Student: What is the starting design, and how does it sit on its target?

Tutor: It is a nanobody against aminopyrimidine aminohydrolase from Paenibacillaceae.

Target: MTKFTDRLHEAAYTIWQASHKHPFLTELRDGTLAAERFAFYMKQDYTYLKEYAKVFAYGSIKARDLTTMGMFAKLLDSTLNMEMELHRQYAERLGIPRQELEETKPAPVTSAYTSYLLTAASAGSLAELTAALLPCTWSYCEIGAAMAAYPGARSHPFYGEWVEMYASAEFAQLNEWCMELMNRLAEGLPEGELAVLTERFVTASRFEYLFWEMAYRMEEWPV

Starting binder: QVQLQESGGGLVQAGGSLRLSCAASGSSSIFAIMDWDRQAPGKQRELVATIYILGRTKYADSVKGRFTISRDNAKNTVYLQMNSLKPEDTAVYYCNAETFRIYKPPENYWGQGTQVTVSS

Predicted complex (target, then binder):
């Protein structure tokens, strides 16, 4: 009846509401976001995705059946060859040189978030790995769907392709699989284990919010 | 609907200067790429200058060092400062604005053109 992903969503509800209302996202939706903030975001997200793809590699290693192993391999391939290629094409249209994109160094929040994910992936169970990765795919799906319903956002000549990407059926299907995996891995776990998974999800959700904050402020290393 | 309007063309002596403007109207859209093209009598249209939203520029070899493209994103306007004009710069100058598309062909909006004539 109540799915574990329903518990996770409730546990992070206030954090996700703050993300939906973050000025980065509301200005992107409205078409008023300064291009410099979006360019900073694109470079950091590209750098983040290099590390995020490794989480899926750990998922393949930790999978106990070939179907799950194969799905993590598909997620890894999709990240490297579809989402990151989309980022490369988008950056070109923004006038970001390919070398500048590829040589981007992680800002403090990017570094902390990817380190958190890789620690959960390398040292944790498959369930912990899945709980940590899930806010990224799921919150983007929720944000994309909300923006697609907002008048003019999807058709905006500059930002509309970002909205289209995260509102797409293809992105939703990847997220649905991750949510189904989370629910399967949580079945029969004691409450102590479920609490660990919830903490992973909530912490990753906090990093999602901080990523929007970092992007909006264009926050680099202060020293 | 998006409309582009060029202005600033005219007749000028060789060695002179002109500044072209192209204003986009009909929406508050910001375009990722804006171009100036030109077509001289009896010749194919050629790309003169490109400017991206973040300010990166590209120029045709024939105009490098003489022409400067710039943009004002708040006004949705692109400019072409043309210095040290030569008779071979005589052409109709067209403004183009390109939408961002990944899975679909980009939409291009063109102005009507403005005549630049450089006399000897």
């Amino acid at each position: 009846m109540t799915k574990f992903t329903d518990r996770l969503h409730e546990a992070a509800y206030t954090i996700w509401q703050a993300s939906h209302k973050h000025p980065f996202l509301t200005e992107l939706r409205d078409g008023t976001l300064a291009a410099e903030r979006f360019a900073f975001y694109m470079k950091q997200d590209y750098t983040y995705l290099k590390e995020y793809a490794k989480v899926f590699a750990y998922g393949s290693i930790k999978a106990r059946d070939l179907t799950t192993m194969g799905m993590f391999a598909k997620l890894l391939d999709s990240t490297l060859n579809m989402e990151m290629e989309l980022h490369r094409q988008y950056a070109e249209r923004l006038g970001i040189p390919r070398q500048e994109l590829e040589e981007t160094k992680p800002a403090p929040v990017t570094s902390a978030y990817t380190s958190y994910l890789l620690t959960a992936a390398s040292a944790g169970s498959l369930a912990e790995l899945t709980a940590a990765l899930l806010p990224c795919t799921w919150s983007y799906c929720e944000i994309g769907a909300a923006m697609a319903a907002y008048p003019g956002a999807r058709s905006h000549p500059f930002y509309g392709e970002w909205v289209e990407m995260y509102a797409s059926a293809e992105f939703a299907q990847l997220n649905e699989w991750c949510m189904e995996l989370m629910n399967r891995l949580a079945e029969g776990l004691p409450e102590g284990e479920l609490a660990v998974l919830t903490e992973r999800f909530v912490t990753a959700s906090r990093f999602e919010y901080l990523f929007w904050e970092m992007a909006y402020r264009m926050e680099e290393w202060p020293v | 609907q998006v409309q582009l309007q060029e202005s600033g063309g005219g007749l000028v002596q060789a060695g002179g200067s002109l500044r072209l403007s192209c204003a986009a109207s009909g929406s508050s859209s910001i375009f990722a790429i804006m171009d100036w093209d030109r077509q001289a009598p009896g010749k194919q249209r050629e790309l003169v200058a490109t400017i991206y939203i973040l300010g990166r520029t590209k120029y045709a070899d024939s105009v490098k060092g003489r022409f400067t493209i710039s943009r004002d994103n708040a006004k949705n306007t692109v400019y072409l400062q043309m210095n040290s004009l030569k008779p071979e710069d005589t052409a109709v100058y067209y403004c183009n604005a390109e939408t961002f598309r990944i899975y679909k062909p980009p939409e291009n909006y063109w102005g009507q053109g403005t005549q630049v004539t450089v006399s000897s």

Numbering runs sequentially along each chain, with no antibody scheme. All structures and effects here are computed, and none is confirmed by experiment.

The binder's CDR1 rests on target P157 and F158, in a loop. CDR2 covers target A35, E36 and the stretch from R93 to I96. In CDR3, F100 lies against target Y90, R93, F158 and E161, while E98 and R101 form salt bridges with target R93 and E161 respectively. Each trial is compared with the reference, the best design so far.

Student: The first trial pairs I30->L in CDR1 with F100->M in CDR3. Would it outcompete the starting design?

Tutor: Plausibly yes, and it becomes the reference. I30 only grazes the target, whereas leucine packs against target F158 and Y159. Flexible M100 keeps most of the phenylalanine's contacts, trading target E161 for L94. Both may fit this hydrophobic patch better, though neither swap is tested alone.

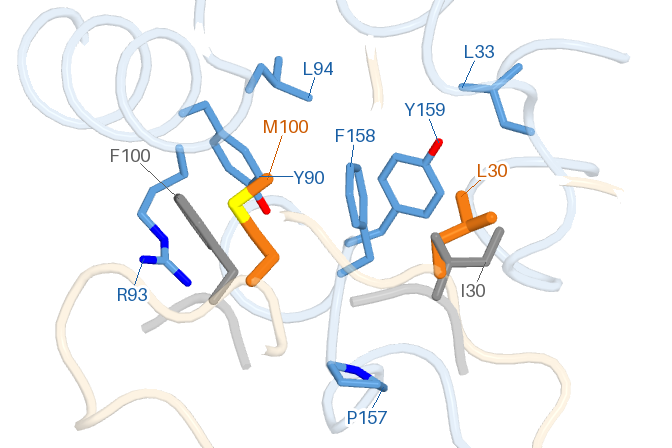
F100->M and I30->L near target Y90, L94, F158 and Y159, with old side chains gray, new ones orange and target residues blue. Throughout, dashed lines are the polar contacts of just the one model drawn; the text follows the consensus of the predictions, so the two can differ.

Student: Would P106->Y, in CDR3, improve our hit?

Tutor: No, it is predicted to be a lateral move, so the reference stays. Tyrosine lies against target R93, which proline hardly reaches, but the binder loses contacts with target F158 and A39. The gain and losses may cancel.

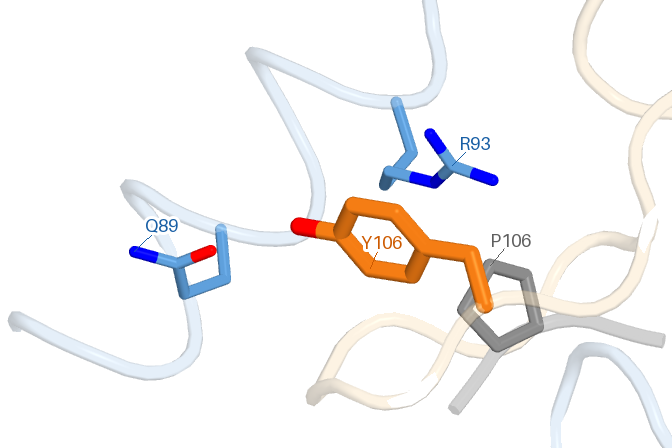
P106->Y beside target Q89 and R93.

Student: Would you expect M100->R with Y103->L, both in CDR3, to destabilise the complex?

Tutor: Yes, the predicted loss is large, with no reliable pose. In the reference, M100 sits among target Y90, L94 and F158, and Y103 touches target L86. A positive charge in that oily site, beside target R93, is a plausible culprit, but the leucine may contribute.

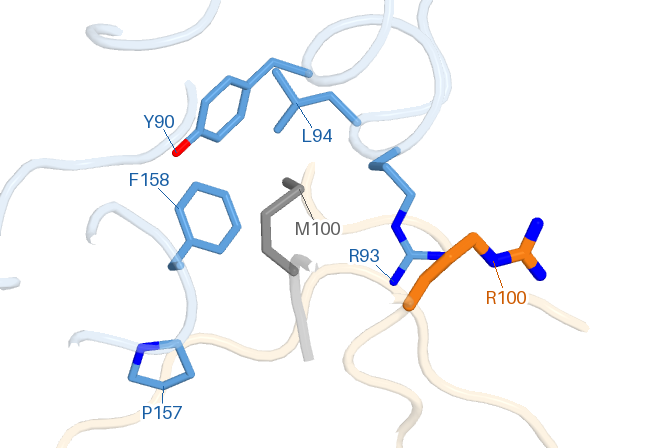
M100->R laid onto the earlier pose, among target Y90, R93, L94 and F158.

Student: Does I102->S with Y103->P reduce binding?

Tutor: Yes, predicted binding falls sharply, and the binder cannot be placed with confidence. I102 packs against target Q89 and Y90, and both old residues hydrogen-bond to target E161 through their backbones. Serine offers little nonpolar surface and proline lacks a backbone NH, so either could undermine the loop.

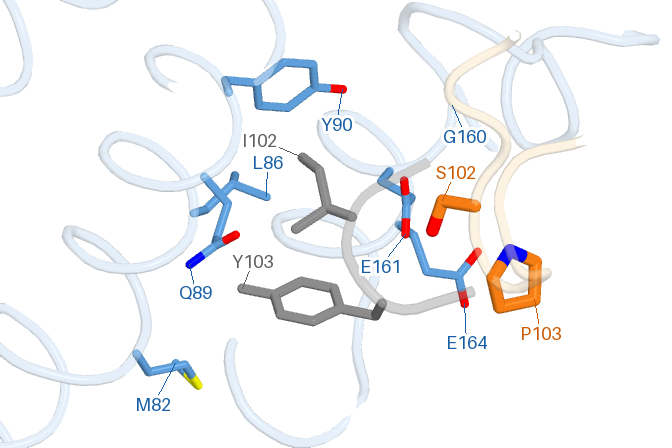
I102->S and Y103->P laid onto the earlier pose, near target L86, Q89, Y90 and E161.

Student: Would I102->V on its own outcompete the reference?

Tutor: Plausibly yes, and it is carried forward. Valine keeps the contacts with target Q89, Y90 and E161, including the backbone hydrogen bond, and also touches R93. Being one carbon smaller but still branched and hydrophobic, it may settle more closely against that helix.

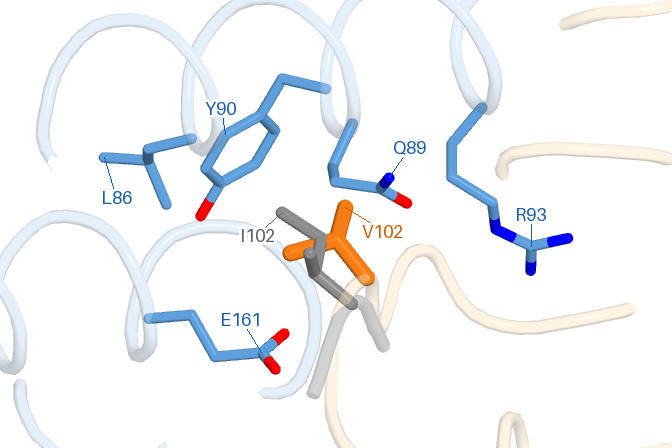
I102->V beside target Q89, Y90, R93 and E161.

Student: Would adopting Y52->N in CDR2 and Y103->W improve our hit?

Tutor: No, the prediction is a major setback. Y52 covers target L94 and G95, which the small, polar asparagine scarcely reaches. Tryptophan packs along target E85, L86 and Q89, but loses the tyrosine's hydrogen bonds to the L86 backbone and to E161. Either loss could matter.

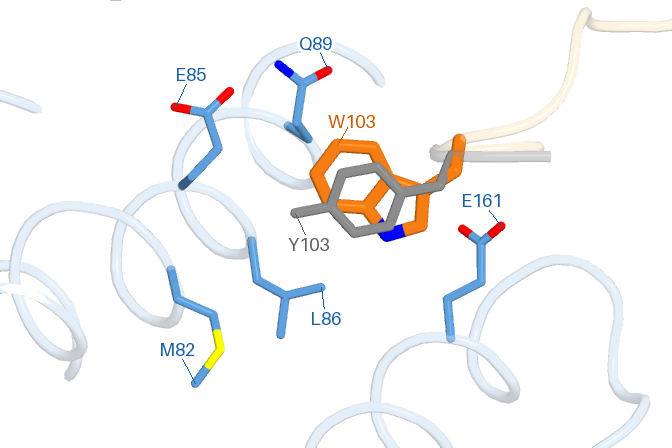
Y103->W beside target E85, L86, Q89 and E161.

Student: Would you expect L54->V in CDR2, with V102->I, to destabilise the complex?

Tutor: Yes, it is likely less stable. L54 reaches target A35, E36, A39, L94 and I96, while the shorter valine manages only L94 and G95. Isoleucine at 102 also undoes the earlier gain, so the cost of shortening 54 is uncertain.

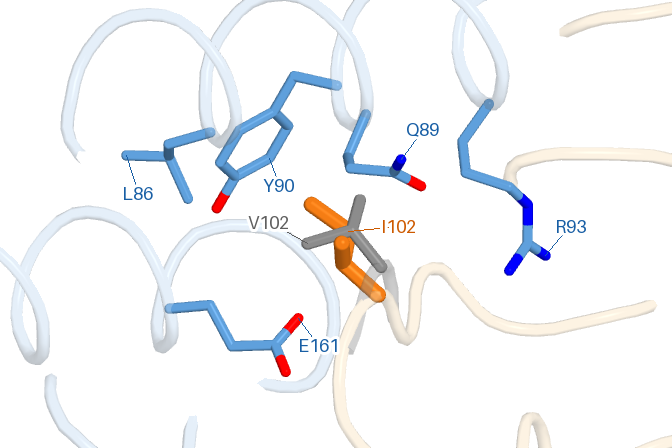
V102->I beside target Q89, Y90, R93 and E161.

Student: Does I53->D, in CDR2, reduce binding?

Tutor: Yes, severely in the prediction, which finds no convincing pose. I53 nestles against target A35, L94 and F158. Aspartate would probably have to shed water there with no positive partner to compensate.

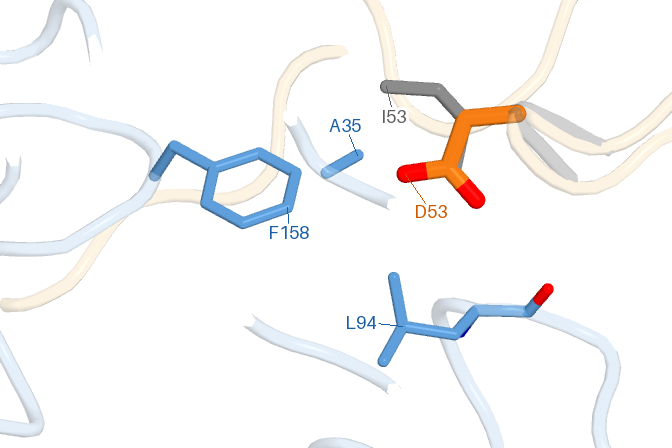
I53->D laid onto the earlier pose, near target A35, L94 and F158.

Student: Would R56->I in CDR2 with R101->H in CDR3 outcompete the reference?

Tutor: No, it would plausibly lose by a wide margin, and its placement is unreliable. R56 hydrogen-bonds to the backbone of target G95, which an isoleucine side chain cannot do. R101 bonds to target R93 and P157 through its own backbone, so the contacts don't reveal what histidine changes.

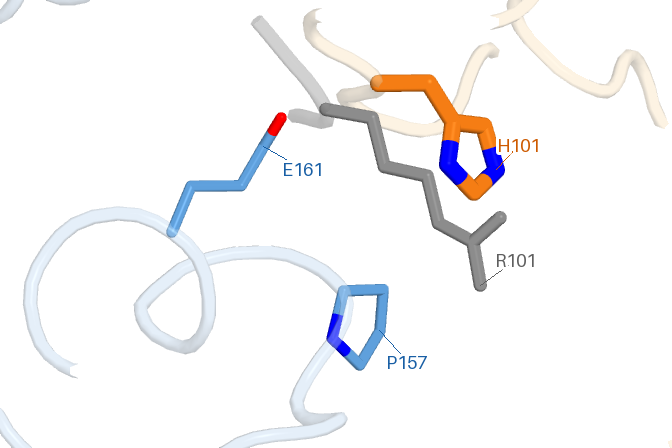
R101->H laid onto the earlier pose, near target P157 and E161.

Student: Would V102->I with K104->S, in CDR3, improve our hit?

Tutor: No, a setback is predicted. Serine keeps the lysine's backbone hydrogen bond to target E161, while isoleucine drops the contact with target R93. The reversal at 102 could suffice, though removing a positive charge near a glutamate may add to it.

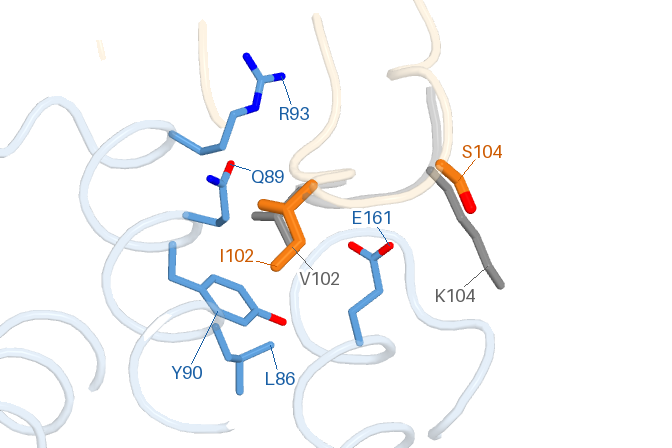
V102->I and K104->S near target Y90, R93 and E161.

Student: Would you expect S29->V in CDR1 and Y52->I to destabilise the complex?

Tutor: Yes, probably by a lot, as no dependable pose emerges. S29 only brushes target P157, whereas Y52 lies across target L94 and G95. Isoleucine may be a poor substitute for that flat ring, but valine could also disturb CDR1.

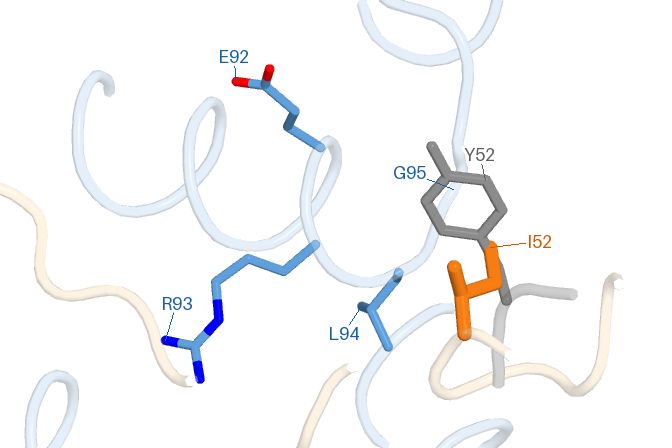
Y52->I near target R93, L94 and G95.

Student: Does Y103->R alone reduce binding?

Tutor: No, predicted binding holds, and the reference is unchanged. Arginine gives up the tyrosine's packing on target L86 and Q89, along with its hydrogen bonds, and forms a salt bridge with target E161. It looks like an even trade.

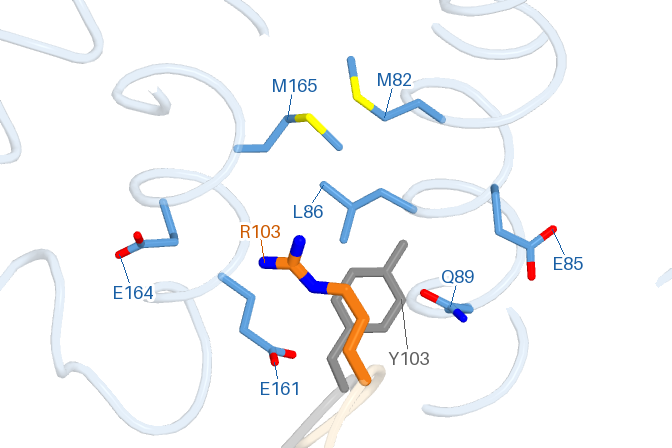
Y103->R near target L86, Q89 and E161.

Student: Would A32->Y in CDR1 with Y103->T outcompete the reference?

Tutor: No, it would plausibly lose. Y32 reaches target L94 and F158, well beyond what alanine touches. T103 hydrogen-bonds to target E161 but lets go of L86. Meanwhile binder L54 loses target A39 and I96, so the added bulk may be shifting its neighbours.

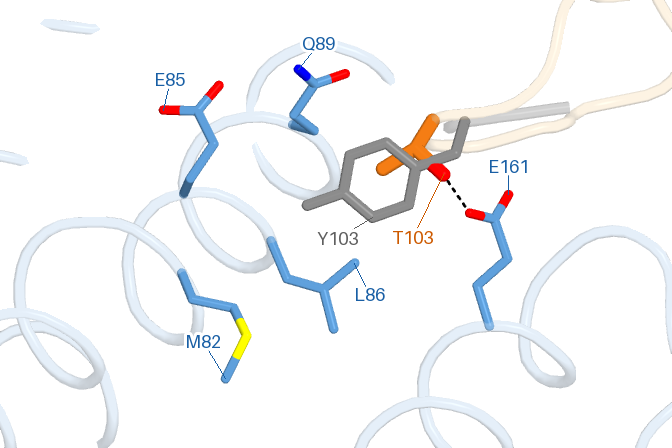
Y103->T near target L86, Q89 and E161.

Student: Would R101->G with K104->R improve our hit?

Tutor: Yes, an improvement is predicted, and this becomes the reference. K104 offers just a backbone hydrogen bond to target E161. Arginine forms salt bridges with target E161 and E164, and hydrogen-bonds to the backbones of R154 and H156. At 101, glycine trades backbone bonds with target R93 and P157 for a bond to E161. R104's network is an attractive explanation, but glycine may let the loop adopt that shape.

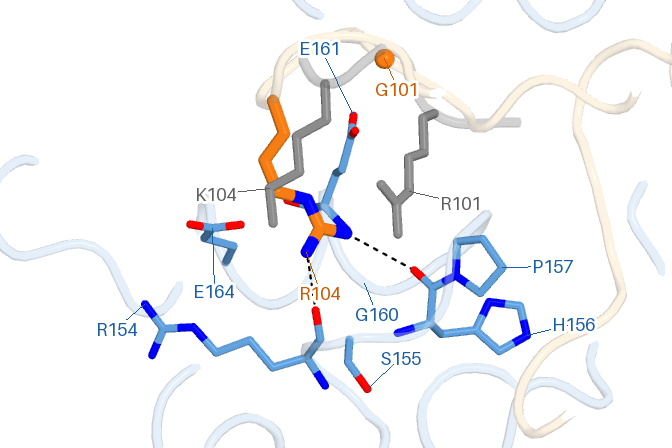
K104->R and R101->G near target R154, H156, E161 and E164.

Student: Would you expect M100->V with V102->S to destabilise the complex?

Tutor: Yes, the expected loss is large, with no trustworthy pose. M100 reaches target Y90, R93 and F158, while V102 packs along target L86, Q89 and Y90. Shortening one and making the other polar probably strips much of CDR3's hydrophobic contact.

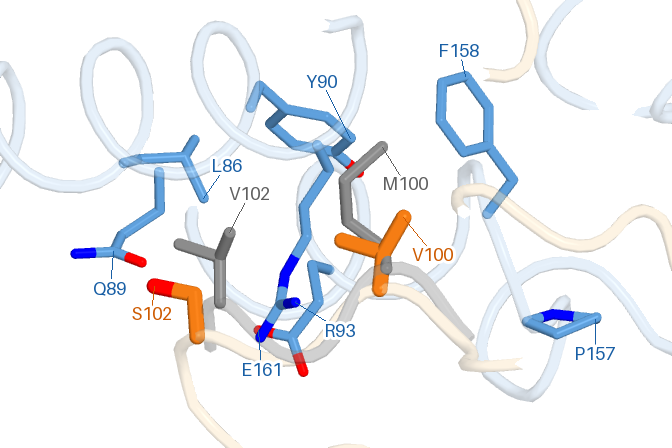
M100->V and V102->S laid onto the earlier pose, near target L86, Y90, R93 and F158.

Student: Does S28->I in CDR1, together with Y103->R, reduce binding?

Tutor: No, predicted binding increases, and both swaps are kept. I28 rests on target P157, giving up the serine's contact with H156. Y103 lies against target E161, E164 and M165 in this background; arginine instead packs on L86 and hydrogen-bonds to the M82 backbone. Y103->R was neutral earlier, so the gain could come from I28 or from arginine's changed surroundings.

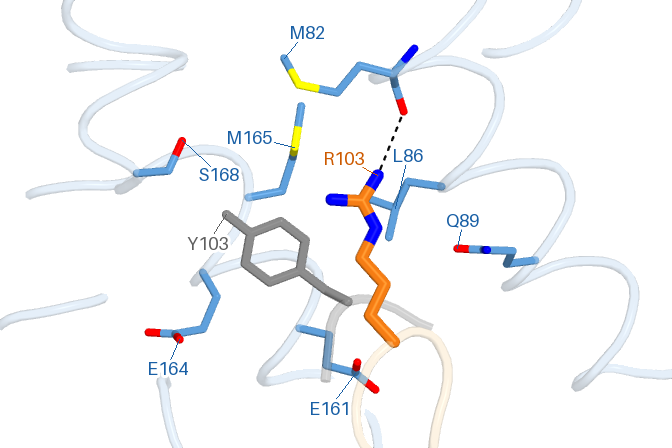
Y103->R near target M82, L86, E161 and E164.

Student: Would G101->S with V102->I outcompete the reference?

Tutor: No, it would plausibly lose heavily. Neither glycine nor serine makes much contact at 101, but I102 lacks the valine's backbone hydrogen bond to target E161. Binder M100 also loses its bond to target R93, and binder R103 comes off L86. Together, the larger side chains may distort this turn.

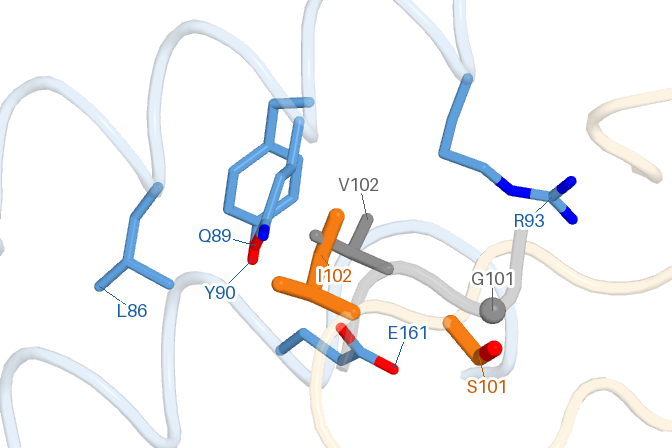
V102->I and G101->S near target L86, Y90, R93 and E161.

Student: Which design comes out best overall?

Tutor: The one from trial 16, carrying S28->I, I30->L, F100->M, R101->G, I102->V, Y103->R and K104->R. It is predicted to bind far better than the start, with a confidently modelled interface.

Final binder: QVQLQESGGGLVQAGGSLRLSCAASGSISLFAIMDWDRQAPGKQRELVATIYILGRTKYADSVKGRFTISRDNAKNTVYLQMNSLKPEDTAVYYCNAETMGVRRPPENYWGQGTQVTVSS

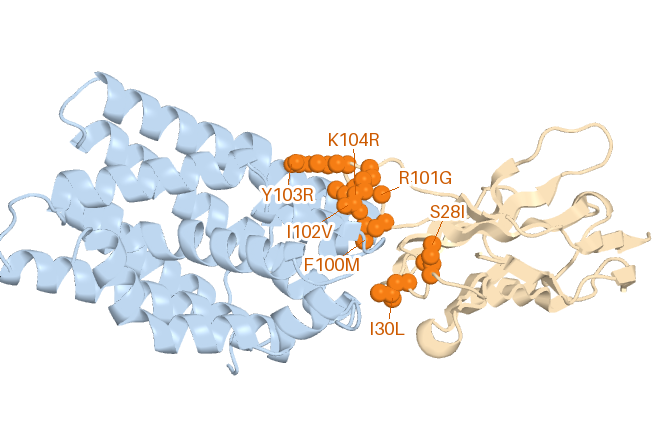
The whole final complex, target pale blue and binder pale orange, with side chains that differ from the start as orange spheres.

Student: So what does this target want from a binder?

Tutor: The predictions favor hydrophobic coverage of the patch around target A35, Y90, L94 and F158, supplied by binder L30, I53, L54 and M100. Beside it, Y52 covers target L94 and G95, and I28 rests on P157. Position 102 does best with a small, branched hydrophobe, valine ahead of isoleucine.

Around that patch, they favor complementary polar groups. Binder E98 pairs with target R93, the CDR3 backbone bonds to R93 and E161, and R104 reaches the acidic E161 and E164, with glycine at 101 possibly easing the turn. Position 103 accepts tyrosine or arginine.

The clearest thing to avoid is a negative charge at 53. Paired swaps also caution, less conclusively, against arginine or valine at 100, serine at 101 or 102, proline at 103, shortening L54, and giving up the ring at 52.